# Tuning a nanobody against 7-cyano-7-deazaguanine synthase

A proline, perched where a cysteine-bearing loop turns into a helix, is the landmark of this site on 7-cyano-7-deazaguanine synthase from Polaromonas sp. Aromatic and aliphatic side chains surround it, and charged ones follow along the helix.

Target sequence: MHTSALVLFSGGQDSTTCLAQALSKYERVETVAFDYGQRHKVELDARLNVLREIKSRFPHWAPKLGEDHLLDLAVLGQVSDTSLTRDVAFKMENSGLPNTFVPGRNLLFLTLAAALAYRRDLQVLVTGVCETDFSGYPDCRDDTIKAMQLALSLGMDKRFLIETPLMWIDKADTWRLAHALGGQALVDLIIEHTHTCYLGDRTHRQAWGYGCGACPACELRARGYERYAAALSKP

Starting nanobody: QLQLVESGGGLVQAGGSMRLSCAASGFSDVVQWGWHRQAPGKQRELVAKIFKDYTKYDDSVKGRFTISRDNTKNTVYLQMNSLKVEDTAVYYCAAWVDNGGGFSAYWGQGTQVTVSS

A model of the two together, with the target as the first chain:
């Protein structure tokens, strides 16, 4: 019944796998990301590189892949940021990275994605959130997503479907899904062009992609890749 | 208020041992702890990290350094044995927390470790 989708696409492993699934499933797919001051230039470049490589390497997906949107969410920094107090400056000095912690951030993303989908007549929202992931954060849980789907559908008088392809799978299964969707070509694209590292490291190439190996995101991706690779060698 | 306090640095003779500590206050959950070091004129590099029950070490310190954590004290340790002059650096504690859609890093102020020959 549904023929069109909007994918929340950050340019990482998870969102690229979700994009591939949407392209396999729907006739018209658009992408959206949110910029609220947290992103390295390397993350923005990764998004564009992945989209270009999909169009170049997957001719059956290329005609389906439509417009990419980058929404400016500077206001999110204002509400999530304790800049109304001196604590924000202290955290930035000590962490070396901005603290953009906002409980409910995914709810804001879904609301804005739904508004964009309404205006562009896109029927399905696709997001790479996972309840079985390490964090299990409340705004990524399955029940939260189902509640948001109802609220957005009622509030906009339009039936939205929110799909969460990765909700119940781990990182190794995410690699397996990518392979099932686009074969080794998609796995190679993910290794070479997606970005996971929270330190922005594109100088160290690992078996699973580029990254520092020091941050938790690199660790999660590496462990998932190891399990995926080990399963390939079994009869 | 989120705060990391390193302690335990100082001067030590080559071949000696030293234990660094980093206590976190205000953090409800630390997903991953790390120790990094920065020698004069060099970039900050990972020395050791602990993520759940998984530890990882830089090759230059394997067998000599041990990272451990005490969740009840919200503290991470670095036990450094068989110290070499090359281990001289400022050592930084790193704490990674889940921010609901990703990770945030917090860094300590650093503690100087000097290994004399």
């Amino acid at each position: 019944m549904h023929t069109s989708a909007l994918v929340l696409f950050s340019g990482g492993q998870d969102s690229t796998t979700c994009l591939a699934q949407a392209l396999s499933k729907y006739e018209r797919v658009e992408t959206v990301a949110f910029d609220y001051g947290q992103r390295h230039k390397v993350e923005l470049d990764a998004r564009l590189n992945v989209l270009r490589e999909i169009k170049s390497r997957f001719p059956h997906w290329a005609p389906k892949l439509g417009e990419d949107h980058l929404l400016d969410l500077a206001v999110l920094g204002q509400v999530s940021d304790t800049s109304l107090t001196r604590d924000v400056a202290f955290k930035m000095e000590n962490s070396g990275l901005p603290n953009t912690f906002v409980p409910g951030r995914n709810l804001l993303f879904l609301t804005l994605a739904a508004a964009l989908a309404y205006r562009r007549d896109l029927q399905v929202l696709v997001t790479g959130v996972c309840e079985t992931d390490f964090s299990g954060y409340p705004d990524c849980r399955d029940d939260t997503i189902k509640a948001m789907q109802l609220a957005l559908s009622l509030g906009m008088d339009k039936r939205f479907l929110i799909e969460t392809p990765l909700m119940w799978i781990d990182k190794a299964d995410t690699w397996r899904l990518a392979h099932a969707l686009g074969g080794q070509a998609l796995v190679d694209l993910i290794i070479e062009h997606t970005h996971t590292c929270y330190l922005g490291d594109r100088t160290h190439r690992q078996a699973w992609g580029y990254g520092c190996g020091a941050c938790p995101a690199c660790e999660l991706r590496a462990r998932g890749y190891e399990r995926y690779a080990a399963a390939l060698s079994k009869p | 208020q989120l705060q990391l306090v390193e302690s335990g640095g100082g001067l030590v003779q080559a071949g000696g041992s030293m234990r660094l500590s980093c206590a976190a206050s205000g953090f409800s959950d630390v997903v991953q702890w790390g120790w990094h070091r920065q020698a004069p004129g060099k970039q900050r590099e990972l020395v050791a990290k602990i993520f759940k029950d998984y530890t990882k070490y830089d090759d230059s310190v394997k067998g000599r350094f041990t990272i451990s954590r005490d969740n009840t004290k919200n503290t991470v340790y670095l036990q450094m044995n068989s110290l070499k002059v090359e281990d001289t650096a400022v050592y930084y504690c790193a704490a990674w927390v889940d921010n609901g859609g990703g990770f945030s890093a917090y860094w300590g102020q650093g503690t100087q470790v000097t290994v004399s020959s």

All structures and outcomes here are computed predictions, not measurements. Numbering runs sequentially along each chain, without an antibody scheme. Each variant makes its swaps in the parent, the best design so far.

## 1. F51Y

Problem: What happens when F51Y adds a hydroxyl to a CDR2 ring?

Solution: Predicted affinity holds about steady, and the parent stays. Binder Phe51 lies against target Phe134, Glu219 and Leu220. Tyrosine trades the Phe134 contact for target Pro216, while binder Tyr54 leaves Glu219 to hydrogen-bond with target Arg223. Either ring seems to suit this surface.

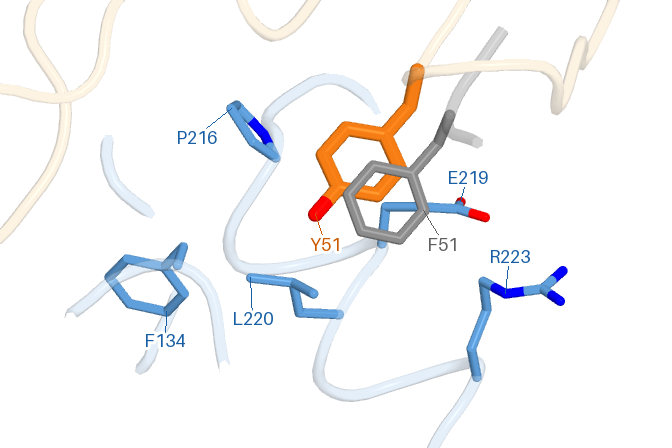
F51Y, with the old side chain in gray, the new one in orange, and target Phe134, Pro216, Glu219, Leu220 and Arg223 in blue. The close-ups each come from a single predicted structure, whose polar contacts are dashed; some don't hold up in repeat predictions, and the text doesn't count them.

## 2. F103M+A105Q

Problem: How does CDR3 respond to F103M+A105Q?

Solution: Predicted affinity falls sharply. In the parent, binder Phe103 rests on target Tyr198, Pro216, Ala217 and Leu220, while binder Ala105 has no stable partner. The variant cannot be placed reliably on the target. Flexible methionine may fill that nonpolar patch poorly, but either swap could be responsible.

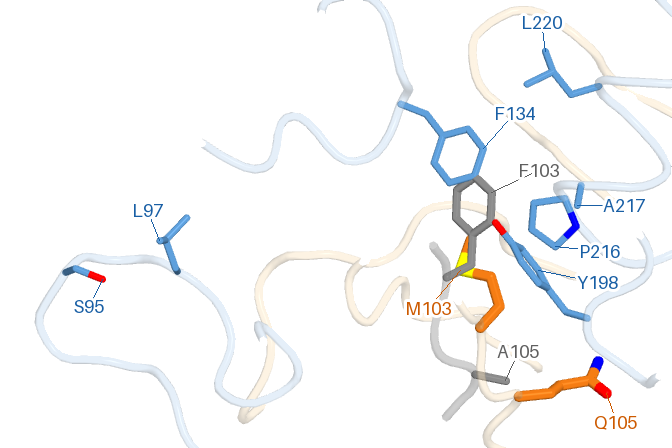
F103M+A105Q near target Ser95, Leu97, Tyr198, Pro216 and Leu220.

## 3. V31M+W96M

Problem: V31M+W96M puts methionine into CDR1 and CDR3. What follows?

Solution: There is a steep fall in predicted affinity, with no dependable binding pose. Binder Val31 has no consistent contact in the parent, whereas binder Trp96 spans target Tyr198, Leu199, Cys215 and Pro216. Losing the broad indole is the likelier cause, although the pairing leaves that unproven.

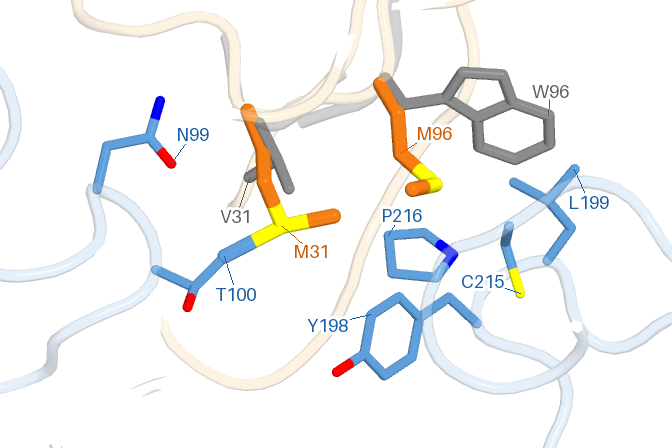
V31M+W96M, with the old binder overlaid on the new pose, near target Tyr198, Leu199, Cys215 and Pro216.

## 4. S104H+Y106N

Problem: What does S104H+Y106N do at the end of CDR3?

Solution: Predicted affinity falls a long way. Binder Ser104 has no steady partner, and binder Tyr106 only grazes target Lys91 and Asn99, yet the variant finds no convincing placement. The parent's contacts do not explain so large a loss.

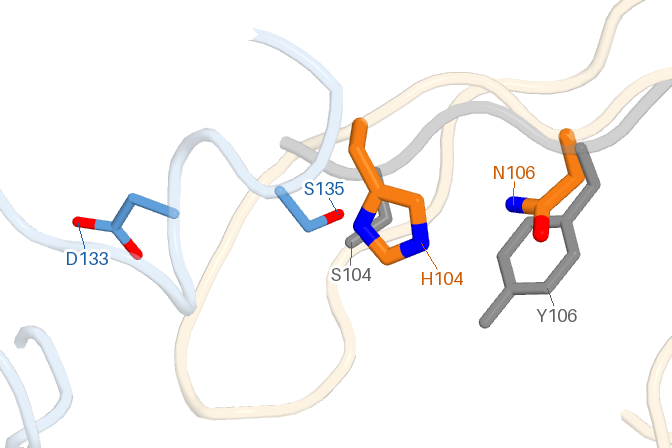
S104H+Y106N, with the old binder overlaid on the new pose, beside target Asp133 and Ser135.

## 5. K52E+Y54R

Problem: K52E+Y54R reverses one CDR2 charge and introduces another. How does it fare?

Solution: Predicted affinity rises, and this variant becomes the parent. Binder Glu52 keeps lysine's contact with target Phe134 and adds a salt bridge to target Arg223. Where binder Tyr54 touched target Glu219, Arg54 lies along Arg223 and pairs with target Glu226. The backbone of binder Phe51 also gains a hydrogen bond to Arg223. Complementary charges plausibly outweigh the repulsion between neighboring arginines, though neither swap is tested alone.

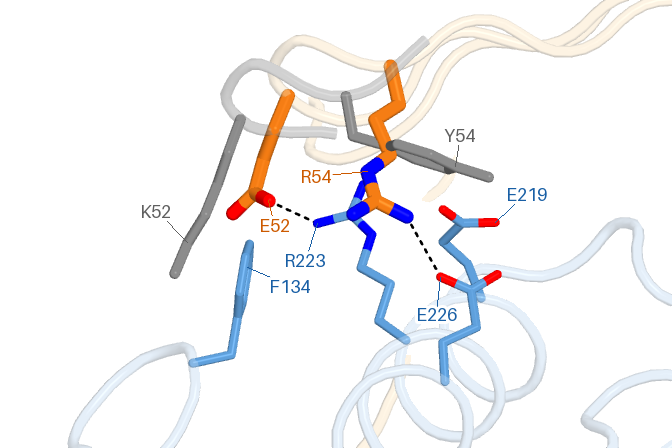
K52E+Y54R with target Phe134, Glu219, Arg223 and Glu226.

## 6. W96V+F103M

Problem: What comes of replacing CDR3 aromatics through W96V+F103M?

Solution: Predicted affinity falls heavily, and the pose becomes uncertain. In the parent, binder Trp96 and Phe103 both press on target Tyr198 and Pro216, and the Phe103 backbone hydrogen-bonds to Tyr198. Valine and methionine probably cover too little of this surface, but their effects cannot be separated.

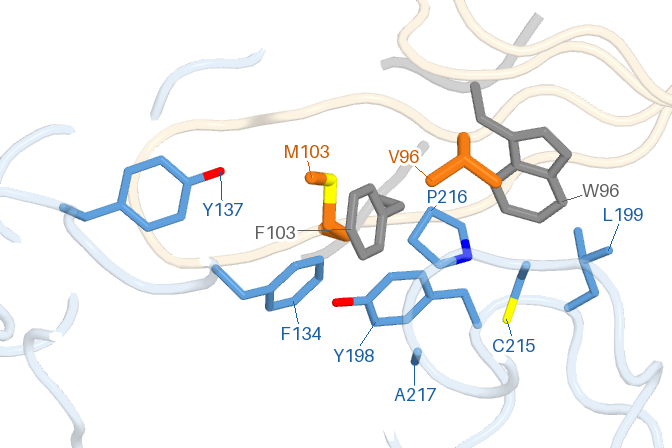
W96V+F103M among target Phe134, Tyr198, Leu199, Cys215 and Pro216.

## 7. S104D

Problem: S104D adds a negative charge to CDR3. What is the effect?

Solution: Predicted affinity is essentially unchanged, so the parent keeps serine. Binder Ser104 has no regular contact, while Asp104 touches and hydrogen-bonds to target Thr82. Binder Leu2 and Phe27 reach target Leu84, but binder Asn99 loses its backbone hydrogen bond to target Arg105. The gains and the loss may cancel.

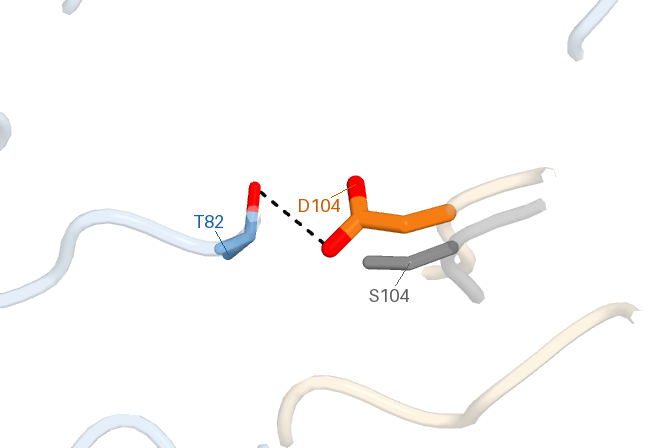
S104D beside target Thr82.

## 8. A105L

Problem: How does enlarging a CDR3 side chain with A105L turn out?

Solution: Predicted affinity stays about level, and the swap is not kept. Unlike alanine, binder Leu105 reaches the target, but it merely brushes Phe90, Lys91, Asn94, Ser95 and Leu199. Elsewhere, binder Leu2 gains a backbone hydrogen bond with target Ala89, while binder Gly26 and Ser28 release target Asn99. The extra bulk apparently buries little surface.

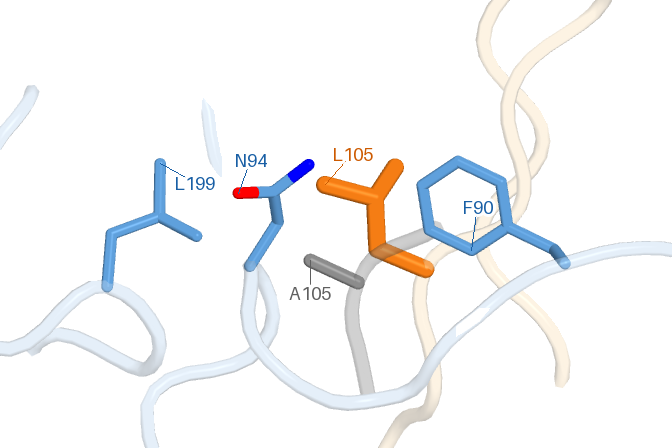
A105L with target Phe90, Asn94 and Leu199.

## 9. K49L+A105L

Problem: What if K49L+A105L places leucine in both CDR2 and CDR3?

Solution: A rise in predicted affinity makes this the new parent. Binder Leu49 keeps lysine's contact with target Ala214 but gives up its salt bridge to target Glu219 and its hydrogen bond to the target Gly213 backbone. The pose shifts, and binder Lys56 takes over the bond to Gly213. Binder Leu105 only skims target Leu199.

Since A105L alone is neutral on the same parent, K49L makes the difference, by itself or in concert with it. Leucine may be cheaper to bury than lysine, which must shed water.

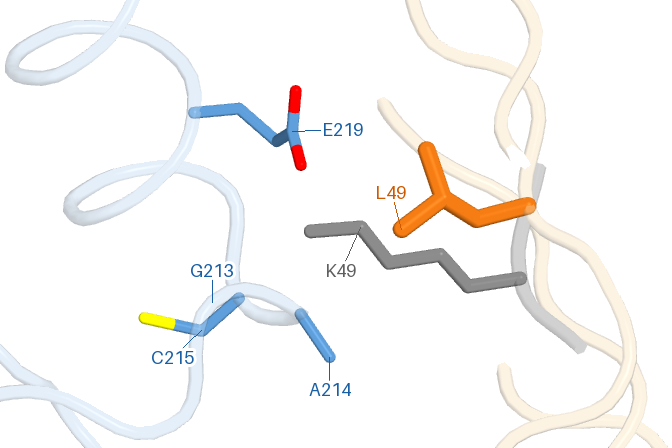
K49L against target Gly213, Ala214, Cys215 and Glu219.

## 10. L49K+E52G

Problem: Where does L49K+E52G, within CDR2, leave the design?

Solution: Predicted affinity falls. Binder Lys49 regains its polar links to target Gly213 and Glu219, while the pose moves and binder Lys56 lets go of Gly213. Binder Gly52 scarcely reaches target Arg223, losing glutamate's salt bridge there and its contact with target Phe134. Both swaps may contribute.

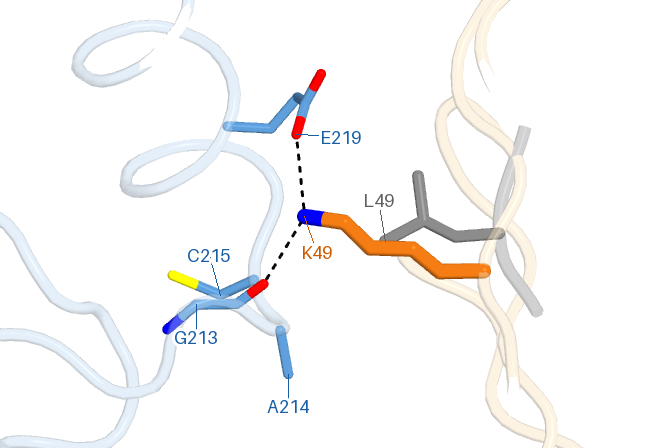
L49K with target Gly213, Ala214, Cys215 and Glu219.

## 11. F103L+Y106L

Problem: F103L+Y106L exchanges CDR3 rings for leucines. What results?

Solution: Predicted affinity hardly moves, and the parent stands. Binder Leu103 keeps phenylalanine's contacts with target Phe134, Tyr198 and Pro216, though not Leu220. Binder Leu106 settles against target Val88 and Ala89, which tyrosine only grazed. In this pairing, at least, a branched nonpolar side chain seems sufficient at position 103.

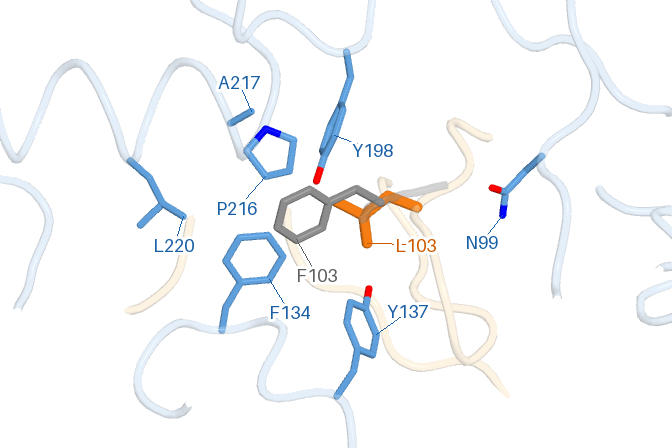
F103L among target Phe134, Tyr137, Tyr198, Pro216 and Leu220.

## 12. Q32F+F51V

Problem: Q32F+F51V adds a ring to CDR1 and removes one from CDR2. How does it compare?

Solution: The fall in predicted affinity is large, and no trustworthy pose emerges. In the parent, binder Gln32 hydrogen-bonds to the target Ala214 backbone, while binder Phe51 contacts target Phe134, Pro216, Glu219, Leu220 and Arg223. Phenylalanine cannot make glutamine's bond and valine lacks the ring's reach, so either could explain the loss.

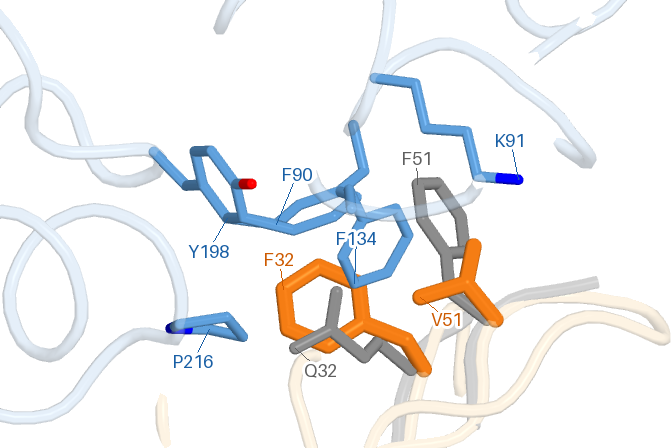
Q32F+F51V, with the old binder overlaid on the new pose, near target Phe90, Lys91, Phe134, Tyr198 and Pro216.

## 13. S104D

Problem: What does the CDR3 swap S104D do in a parent carrying Leu49 and Leu105?

Solution: Predicted affinity rises, and the swap is carried forward. Binder Ser104 only brushes target Asn99, whereas Asp104 hydrogen-bonds to it. As the pose adjusts, the binder Gly101 backbone bonds to target Arg105, although binder Phe103 leaves target Leu220 and binder Trp107 leaves target Met92. The same swap was neutral in variant 7, so the intervening pose shift may have brought aspartate a more useful partner.

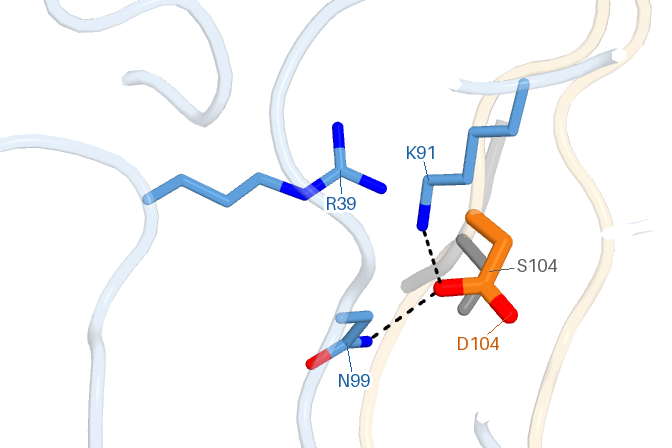
S104D with target Arg39, Lys91 and Asn99.

## 14. L49K+R54Y

Problem: What happens when L49K+R54Y returns these CDR2 positions to their starting residues?

Solution: Predicted affinity falls steeply. Binder Tyr54 touches target Glu219, forfeiting arginine's contact with target Arg223 and salt bridge to target Glu226. Binder Lys49 replaces leucine's packing with polar links to target Gly213 and Glu219. In the shifted pose, binder Phe51 and Lys56 lose their hydrogen bonds to Arg223 and Gly213. The pair seems to unsettle CDR2 as a whole.

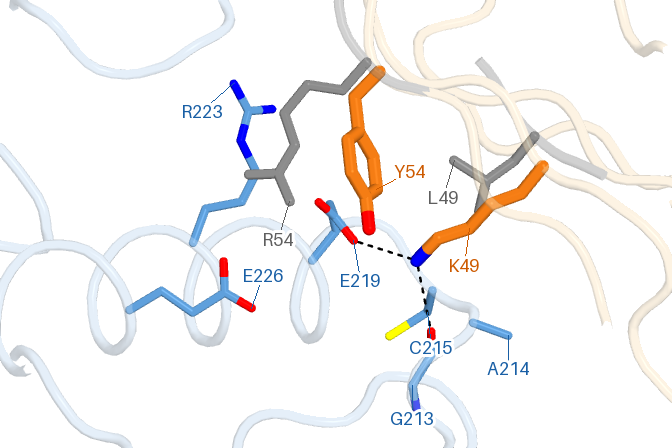
L49K+R54Y along target Gly213, Ala214, Glu219, Arg223 and Glu226.

## 15. D98W

Problem: D98W turns a small CDR3 acid into a large aromatic. What is the outcome?

Solution: This swap brings a fall in predicted affinity. Binder Asp98 hydrogen-bonds to target Ser135 and Tyr137, whereas tryptophan leans on target Phe134 and bonds to its backbone. Binder Gly101 also loses its link to target Arg105. A compact carboxylate probably matches the hydroxyls of this target loop better.

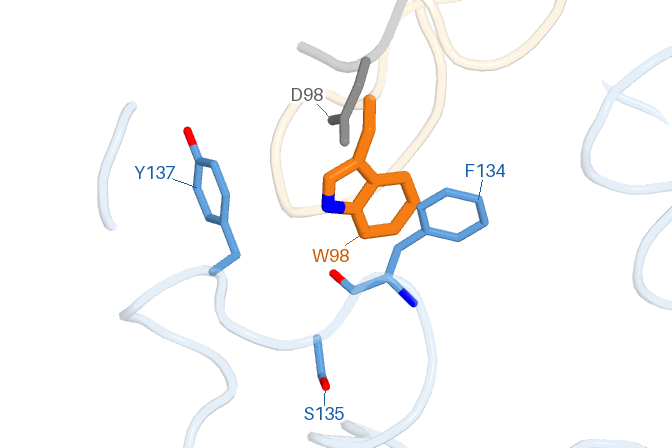
D98W beside target Phe134, Ser135 and Tyr137.

## 16. Q32D

Problem: How does the design take Q32D in CDR1?

Solution: Predicted affinity falls drastically, and the variant has no credible pose. Binder Gln32 rests on target Pro216 and hydrogen-bonds to the target Ala214 backbone. Aspartate is shorter, cannot donate a side-chain hydrogen bond, and may be repelled by target Glu219. These reasons are inferred, but the lone swap does tie the loss to position 32.

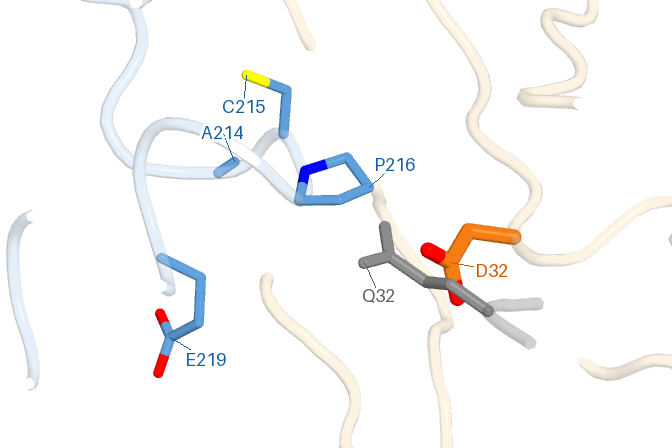
Q32D near target Ala214, Cys215, Pro216 and Glu219.

## 17. Q32M+L49K

Problem: What does Q32M+L49K do across CDR1 and CDR2?

Solution: Predicted affinity falls, and the parent stays. Binder Met32 lies against target Ala214, Cys215 and Pro216 but lacks glutamine's hydrogen bond. Binder Lys49 bonds to target Gly213 and Glu219, just as binder Lys56 loses those same links. The lysines appear to compete for partners, though the loss cannot be assigned to one swap.

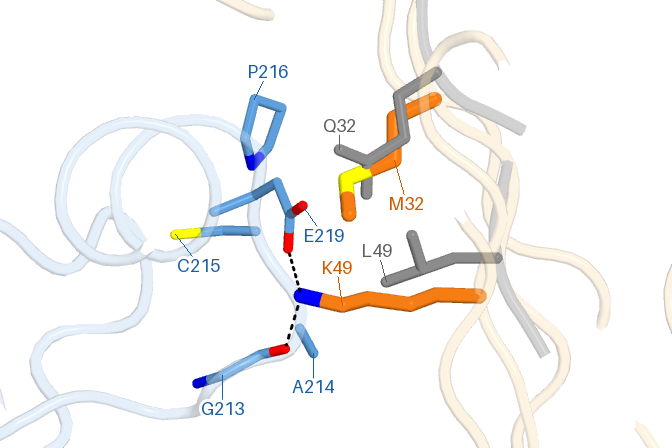
Q32M+L49K with target Gly213, Ala214, Cys215, Pro216 and Glu219.

## What this target wants

The best design is variant 13, which carries K49L+K52E+Y54R+S104D+A105L. Its predicted affinity is far above that of the start, and its interface is modelled with confidence.

Final nanobody: QLQLVESGGGLVQAGGSMRLSCAASGFSDVVQWGWHRQAPGKQRELVALIFEDRTKYDDSVKGRFTISRDNTKNTVYLQMNSLKVEDTAVYYCAAWVDNGGGFDLYWGQGTQVTVSS

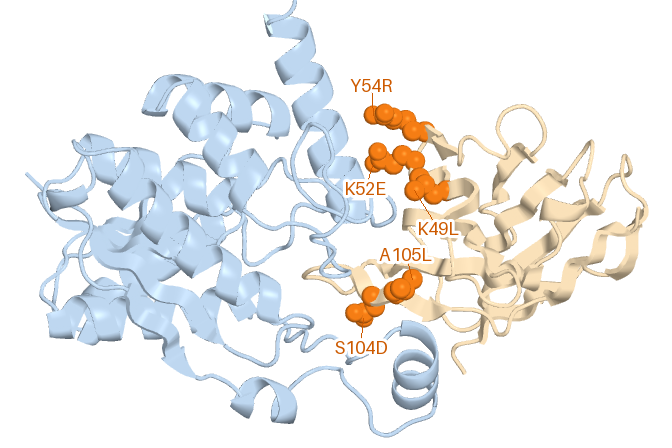
The whole final complex, with the target in pale blue, the binder in pale orange and side chains that differ from the start as orange spheres.

The predictions favor nonpolar cover around target Pro216, Tyr198 and Phe134, supplied by binder Phe51, Trp96 and Phe103. Tyrosine is tolerated at 51, as is leucine at 103 alongside Y106L.

Along target residues 213 to 226, they favor a neutral amide at binder position 32, and leucine at 49 with Lys56 serving target Gly213 and Glu219. An acid at binder position 52 and arginine at 54 together complement target Arg223 and Glu226. In CDR3, small hydrogen-bond acceptors are preferred: binder Asp98 for target Ser135 and Tyr137 and, once Leu49 and Leu105 are present, binder Asp104 for target Asn99.

The predictions argue against aspartate at binder position 32 and tryptophan at 98. They also disfavor every pair tried that removes Trp96, restores Lys49, or puts valine at 51 or methionine at 103, as well as S104H+Y106N, although those losses cannot be traced to single swaps.